User: My target is an NlpC/P60 domain-containing protein from Chromobacteriaceae.

Target: MHATSEQINHMLALADAAGLHEACGVVLDSGRVYPCRNRSLLPAEYFELDPVDYAAAEQLGRVAGIWHSHPHGSAEPSWVDRAMCERTRLPWHIVSPGGGDYRYLEPSGWQAPLLGRPYCYGVFDCWELVRDWYRQERGMVLSRPPAAGEAGWSERGCNVIHDAATAMGFARHDGEPQAGDLAVFQMQSAVPNHLAVWLGDGRILHHLRDRPSETHVYGGYWARCMTGFWRYQG

Starting nanobody, numbered sequentially: EVQLVESGGGLVQPGRSLTLSCAASGFTISDRGMGWYRQAPGKQRELVAAIADSGTVYADSVKGRFTISRDNAKNSIYLQMNSLRPEDTALYYCARFLLTDGLFDFVWGQGTQVTVSS

The two are predicted to dock like this:
């Protein structure tokens, strides 16, 4: 539900008090705007809700919405904001200090286009691209595997890709690939660290760190990094 | 690779004490919020206690009886439960809070059963 003028003014006052940092918190089912300290190490650009503040809010009521500020621009939602609204299954409220700007998001089934996604580990990455391709092209909702922990798992030698693929219902396929198979790559790593959707026409769809999501023609470098194809078994 | 493993649950009589333990692997607990939740049959999961560098918080129903603590050297959190009551009977879960603009999720353990019955 859209915030009331009183709630918006409360969020804006908290955002103004935060200066150049993002203000953030929750909205309780009572309608109470509840601020959480921002624990992000880069609070001018990101937020992390303080877990003790969040837990304290839960003691006062059910969390019914997420709010945060954009200290350096308009309240216009980013693709990350939109995706996270969908993932949390909660309304999101965004305010921008200095102008009284407010934007409301609610879960709607929105999915970012498959191409041109900004990279954001856990939100827009190679695995989330596969899940969205299956939702769009096959009408299937693949399970999201348990979190692999923090970014950098491949540098630590953790083989997350095979475990996640198995948990999602994929199995190693030794024959010819077909559209929808996963191509699994090992790129300058001790373990497999990248996957793509095989499109069936000699192209892969994938999302490399620090690049927008894109297609490439399979061959050359990709063939040298290939470790195998995996196929959805149901 | 992130894992939370609870232990210390069991069957106890009312008025007695238990200590629950949660060992974490795959991340450093000092950098995160951690908590204990519980779920009784037919009820929703509820917060029991949470801890972070910013402090602690307790559910009203357990204040004065339960104490959350952490040992960073052992990468573990604990729940000391005193003066146990039948209504404390539940499956107790350890949780890690990760509530950022790019990742909004909790990591849960498998749970350890606490049963308070005479």
């Amino acid at each position: 539900m859209h915030a009331t003028s009183e709630q918006i003014n409360h969020m804006l006052a908290l955002a103004d008090a935060a200066g150049l940092h993002e203000a953030c918190g929750v909205v309780l089912d009572s309608g109470r705007v509840y601020p959480c300290r921002n624990r992000s190490l880069l609070p001018a650009e990101y937020f992390e809700l303080d877990p003790v503040d969040y837990a304290a809010a839960e003691q006062l009521g059910r969390v019914a919405g997420i709010w945060h500020s954009h200290p350096h621009g308009s309240a216009e939602p980013s693709w990350v904001d939109r995706a996270m609204c969908e993932r949390t299954r909660l309304p999101w409220h965004i305010v921008s200090p200095g102008g009284g700007d407010y934007r409301y998001l609610e879960p709607s089934g929105w999915q970012a286009p498959l191409l041109g996604r900004p990279y954001c580990y856990g939100v827009f990455d190679c695995w989330e691209l596969v899940r969205d391709w299956y939702r769009q092209e096959r009408g299937m909702v693949l399970s999201r595997p348990p979190a692999a922990g923090e970014a950098g798992w491949s540098e630590r030698g953790c083989n997350v890709i095979h475990d996640a693929a198995t948990a999602m219902g994929f199995a190693r396929h030794d024959g010819e690939p077909q559209a929808g198979d996963l191509a699994v790559f090992q790129m300058q790593s001790a373990v497999p660290n990248h996957l793509a959707v095989w499109l069936g026409d000699g192209r892969i769809l994938h999302h490399l760190r620090d690049r927008p999501s894109e297609t490439h023609v399979y061959g050359g470098y990709w063939a040298r990094c290939m470790t195998g194809f995996w196929r959805y078994q149901g | 690779e992130v894992q939370l493993v609870e232990s210390g649950g069991g069957l106890v009589q009312p008025g007695r004490s238990l200590t629950l333990s949660c060992a974490a692997s795959g991340f450093t607990i000092s950098d995160r919020g951690m908590g204990w939740y519980r779920q009784a049959p037919g009820k929703q999961r509820e917060l029991v206690a949470a801890i972070a560098d910013s402090g602690t918080v307790y559910a009203d129903s357990v204040k004065g009886r339960f104490t959350i603590s952490r040992d960073n050297a052992k990468n573990s959190i604990y729940l000391q439960m005193n003066s146990l009551r039948p209504e404390d009977t539940a499956l107790y879960y350890c949780a890690r809070f990760l509530l950022t603009d790019g990742l909004f999720d909790f990591v849960w353990g498998q749970g350890t059963q606490v049963t308070v019955s005479s």

Advisor: All structures and outcomes here come from computational predictions, not measurements.

User: The binder's Ala52, in CDR2, grazes target Pro51 and Val52. Is binding diminished in the A52F candidate?

Advisor: Yes, predicted binding is greatly diminished, and no reliable pose emerges. There is probably too little room for a phenyl ring. The starting sequence remains the template.

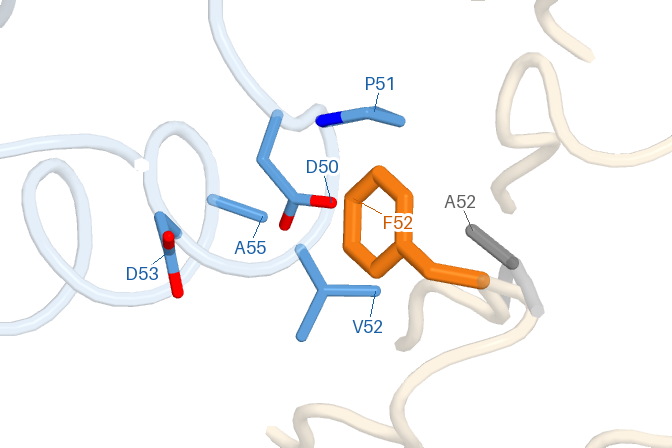
A52F overlaid on the template's pose, with the old side chain gray, the new one orange, and target Asp50, Pro51 and Val52 among the residues in blue. Only one of the repeated predictions is pictured each time, with dashes for its possible hydrogen bonds; the text counts only contacts that most of the models share.

User: In the binder, Gly33 of CDR1 brushes target Pro51, and Val57 of CDR2 rests against target Val52, Ala55 and Ala56. Does G33Y+V57S strengthen binding?

Advisor: No, predicted binding gets much weaker, with no dependable pose. Tyrosine may crowd the interface, or serine may give up useful nonpolar packing, but their effects can't be separated.

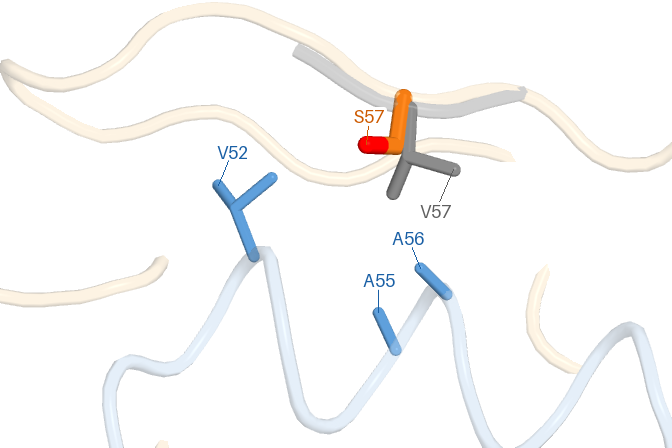
V57S overlaid on the template's pose, beside target Val52, Ala55 and Ala56.

User: Binder Ser54, in CDR2, hydrogen-bonds to target Asp50, while Phe104, in CDR3, sits against target Leu49, Ile66, Met84 and Thr88. Would ordering S54Y+F104W give me a better binder?

Advisor: No, expect a far worse binder. The candidate can't be placed confidently on the target. Both side chains grow, so either could be overfilling its site.

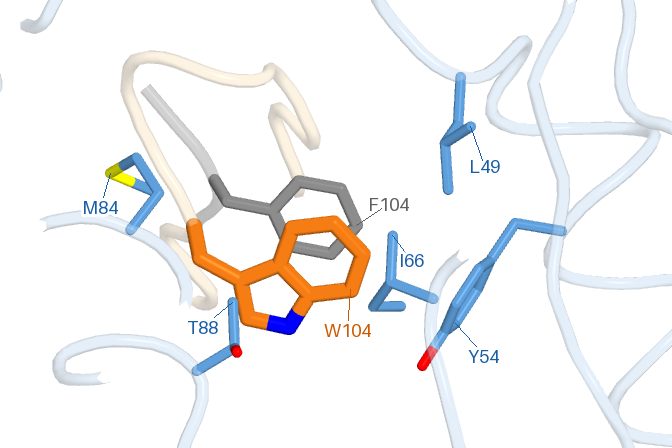
F104W among target Leu49, Tyr54, Ile66, Met84 and Thr88.

User: Leu98, in CDR3, has no consistent target contact. Does L98K make this binder stickier?

Advisor: Yes, it is predicted to be stickier. Lys98 lies against target Glu48, and binder Asp53 gains a salt bridge to target Arg39. A positive side chain plausibly suits the neighboring glutamate better than leucine does. This candidate becomes the template.

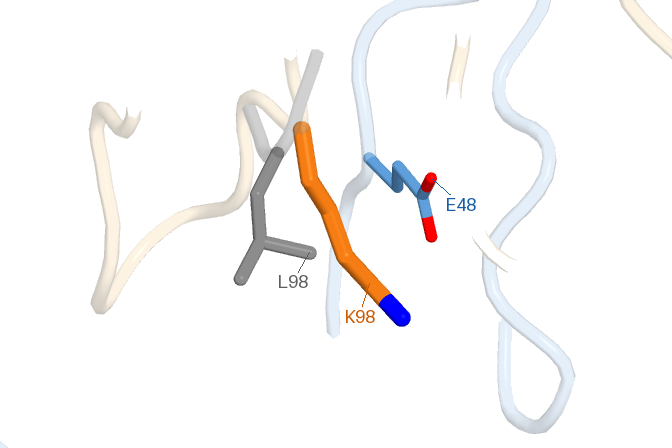
L98K beside target Glu48.

User: Back at binder Ser54, the hydrogen-bond partner of target Asp50, is binding diminished with S54R?

Advisor: Yes, modelled binding is sharply diminished, and no convincing pose forms. Arginine could in principle pair with aspartate, but its bulk, or repulsion from target Arg37 and Arg39, may prevent that.

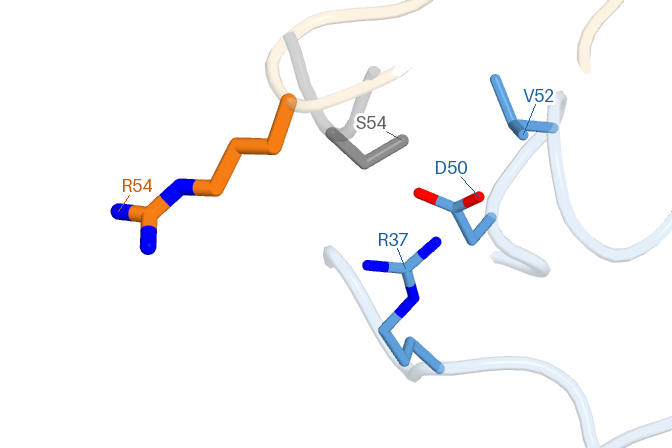
S54R overlaid on the template's pose, near target Arg37, Asp50 and Val52.

User: In this template, binder Ala52 nestles against target Pro51. Does A52I strengthen binding?

Advisor: No, computed binding gets far weaker, without a trustworthy pose. Both isoleucine and phenylalanine fare badly despite being nonpolar, which points to a size limit.

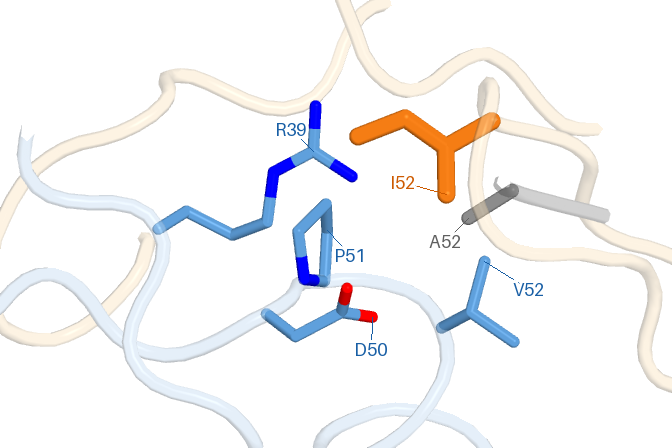
A52I near target Arg39, Asp50, Pro51 and Val52.

User: Phe97, in CDR3, also leans on target Pro51. Would ordering F97K give me a better binder?

Advisor: No, the prediction is a much worse binder with no settled pose. Aromatic rings stack well on proline, and lysine probably sacrifices that fit while burying a charge.

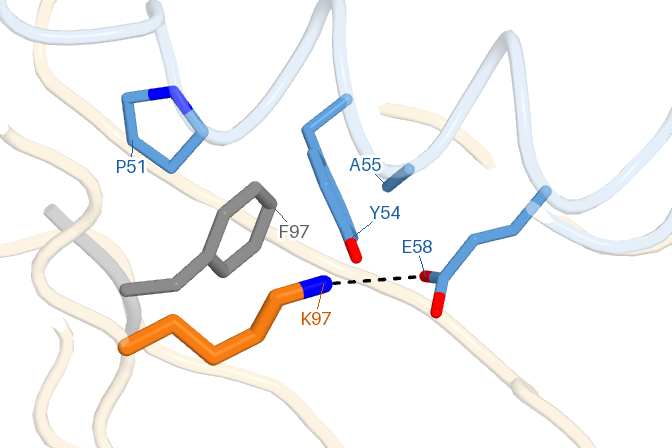
F97K near target Pro51, Tyr54, Ala55 and Glu58.

User: Asp101, in CDR3, touches target Tyr46 and Phe47, sharing a backbone hydrogen bond with the latter. Binder Phe104 now contacts target Leu49, Ile66, Met84, Thr88 and Trp92. Does D101S+F104W make the binder stickier?

Advisor: Yes, stickier, as modelled. Ser101 keeps the backbone bond and adds another hydrogen bond to the backbone of target Phe47. Trp104 covers target Leu49, Ile66 and Thr88. The extra bond, the lost charge or the broader ring could help, though neither change is tested alone. Since tryptophan fits here, S54Y is the likelier culprit in S54Y+F104W. Ser101 and Trp104 join Lys98 in the template.

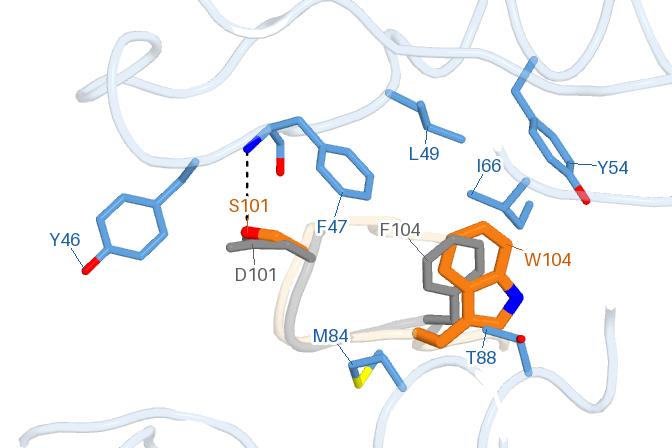
D101S+F104W with target Tyr46, Phe47, Leu49, Ile66 and Thr88.

User: Thr100, in CDR3, rests on target Glu48. Does T100F strengthen binding?

Advisor: No, predicted binding gets weaker. Phe100 reaches target Phe47, Met84 and Trp92, and binder Phe97 picks up target Ala55. However, binder Leu99 loses its backbone hydrogen bond to target Leu49, while binder Ala52 and Lys98 part from target Pro51 and Glu48, respectively. The ring seems to win its contacts by pulling the loop out of position.

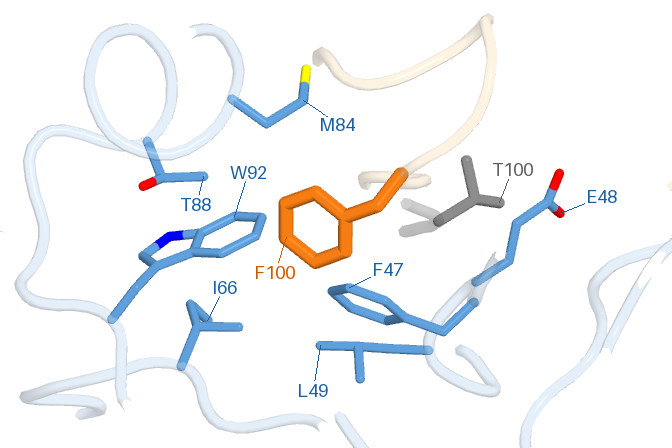
T100F with target Phe47, Glu48, Leu49, Met84 and Trp92.

User: Gly55, in CDR2, just reaches target Val52, and binder Trp104 lies on target Leu49, Ile66 and Thr88. Would ordering G55F+W104E give me a better binder?

Advisor: No, a far worse one is expected, and its placement is uncertain. Glutamate likely suits that mostly nonpolar patch poorly, and replacing glycine may strain the CDR2 turn. Either could be responsible.

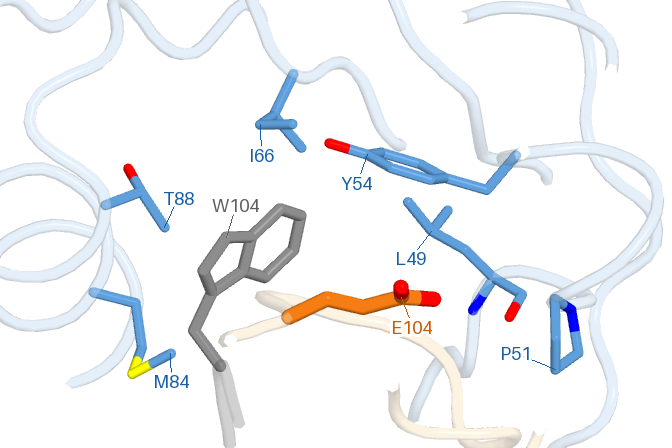
W104E overlaid on the template's pose, near target Leu49, Tyr54, Ile66 and Thr88.

User: Gly102, in CDR3, skims target Met84, Tyr121, Gly122 and Val123. Does G102R make the binder stickier?

Advisor: Yes, it is computed to be stickier. Arg102 lies against target Tyr46 and Cys120. No salt bridge appears, so the benefit probably comes from a long side chain covering surface that glycine can't reach. G102R enters the template.

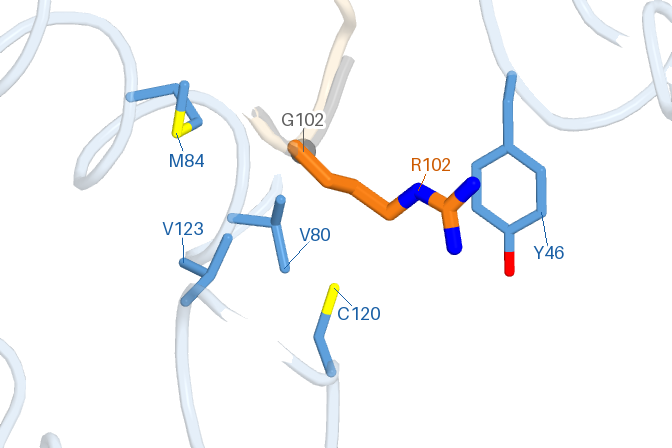
G102R with target Tyr46, Met84, Cys120 and Val123.

User: Binder Ser101 touches target Phe47 and hydrogen-bonds to its backbone. Is binding diminished in the S101L candidate?

Advisor: Yes, predicted binding is greatly diminished. Leu101 keeps the backbone pairing and contacts target Tyr46, Phe47, Val80 and Trp92, but serine's additional hydrogen bond is gone. A small polar group apparently matters more here than added nonpolar contact.

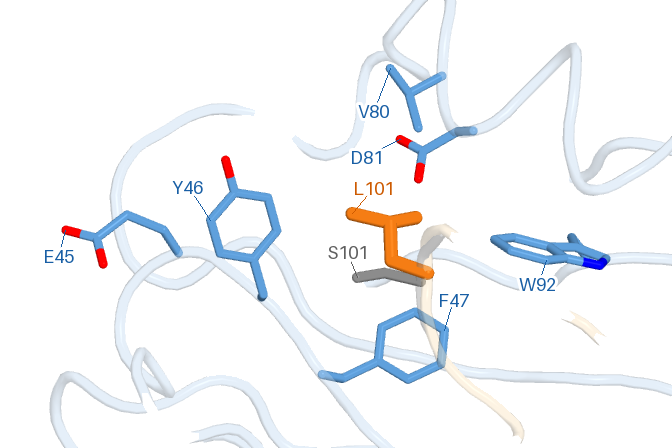
S101L among target Tyr46, Phe47, Val80 and Trp92.

User: Does S54Q, replacing the binder serine that bonds to target Asp50, strengthen binding?

Advisor: No, modelled binding gets weaker. Gln54 still hydrogen-bonds to target Asp50 and presses against both it and target Arg39, so the contacts don't explain the drop. Together with the arginine result, it suggests a preference for a short side chain.

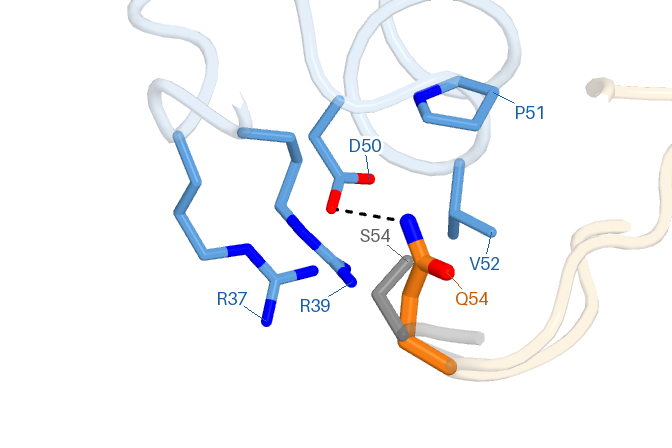
S54Q near target Arg37, Arg39 and Asp50.

User: In CDR3, Lys98 meets target Glu48 and Phe106 meets target Tyr54. Would ordering K98S+F106D give me a better binder than I have now?

Advisor: No, a worse binder is predicted. Neither new residue holds a stable contact, and binder Leu99 stops packing against target Leu49. Binder Val2 and Val107 now touch target Pro146, and binder Arg96 bonds to the backbone of target Ala147, apparently without compensating. Losing the positive charge, the aromatic packing or both may account for the result.

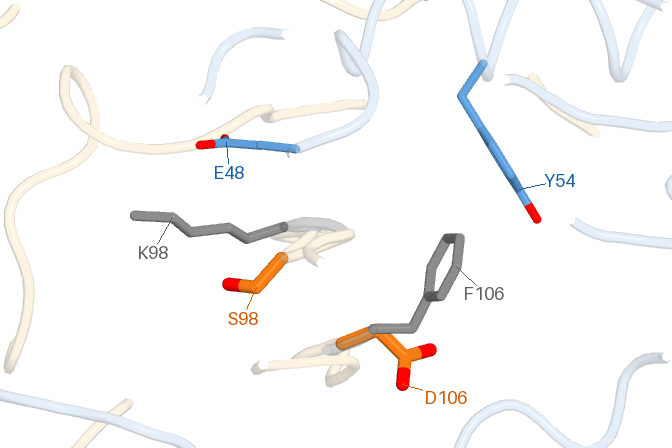
K98S+F106D with target Glu48 and Tyr54.

User: Which candidate is best overall?

Advisor: The template carrying L98K+D101S+G102R+F104W. It has a confidently modelled interface and is predicted to bind far better than the starting nanobody.

Its sequence: EVQLVESGGGLVQPGRSLTLSCAASGFTISDRGMGWYRQAPGKQRELVAAIADSGTVYADSVKGRFTISRDNAKNSIYLQMNSLRPEDTALYYCARFKLTSRLWDFVWGQGTQVTVSS

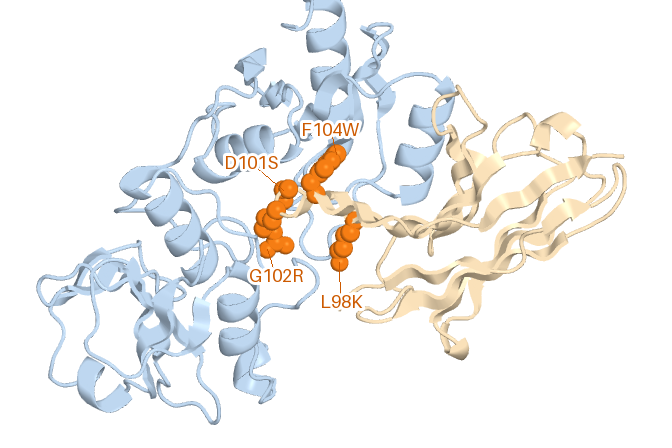
The whole final complex, with the target pale blue, the binder pale orange and the side chains of L98K+D101S+G102R+F104W as orange spheres.

User: What does this target want from a binder?

Advisor: The predictions favor a CDR3 that pairs backbone to backbone with the target, binder Leu99 with target Leu49 and a small, hydrogen-bonding Ser101 with target Phe47. Around that pairing they favor aromatic binder residues: Phe97 on target Pro51, Trp104 on the target's Leu49 and Ile66 patch, and Phe106 on target Tyr54. Long, positive side chains suit binder positions 98, beside target Glu48, and 102, against target Tyr46 and Cys120.

In CDR2, they favor compact residues, with Ala52 against target Pro51 and Ser54 bonded to target Asp50. Binder Val57 and framework Leu47 supply nonpolar contact around target Ala55, and framework Tyr37 hydrogen-bonds to target Glu58, though no candidate isolates these roles.

The predictions argue against bulk at binder positions 52, 54, 100 and 101, and against trading the interface aromatics for charges, most clearly at 97. Extra contacts appear to be a poor bargain when they cost hydrogen bonds to the target's backbone.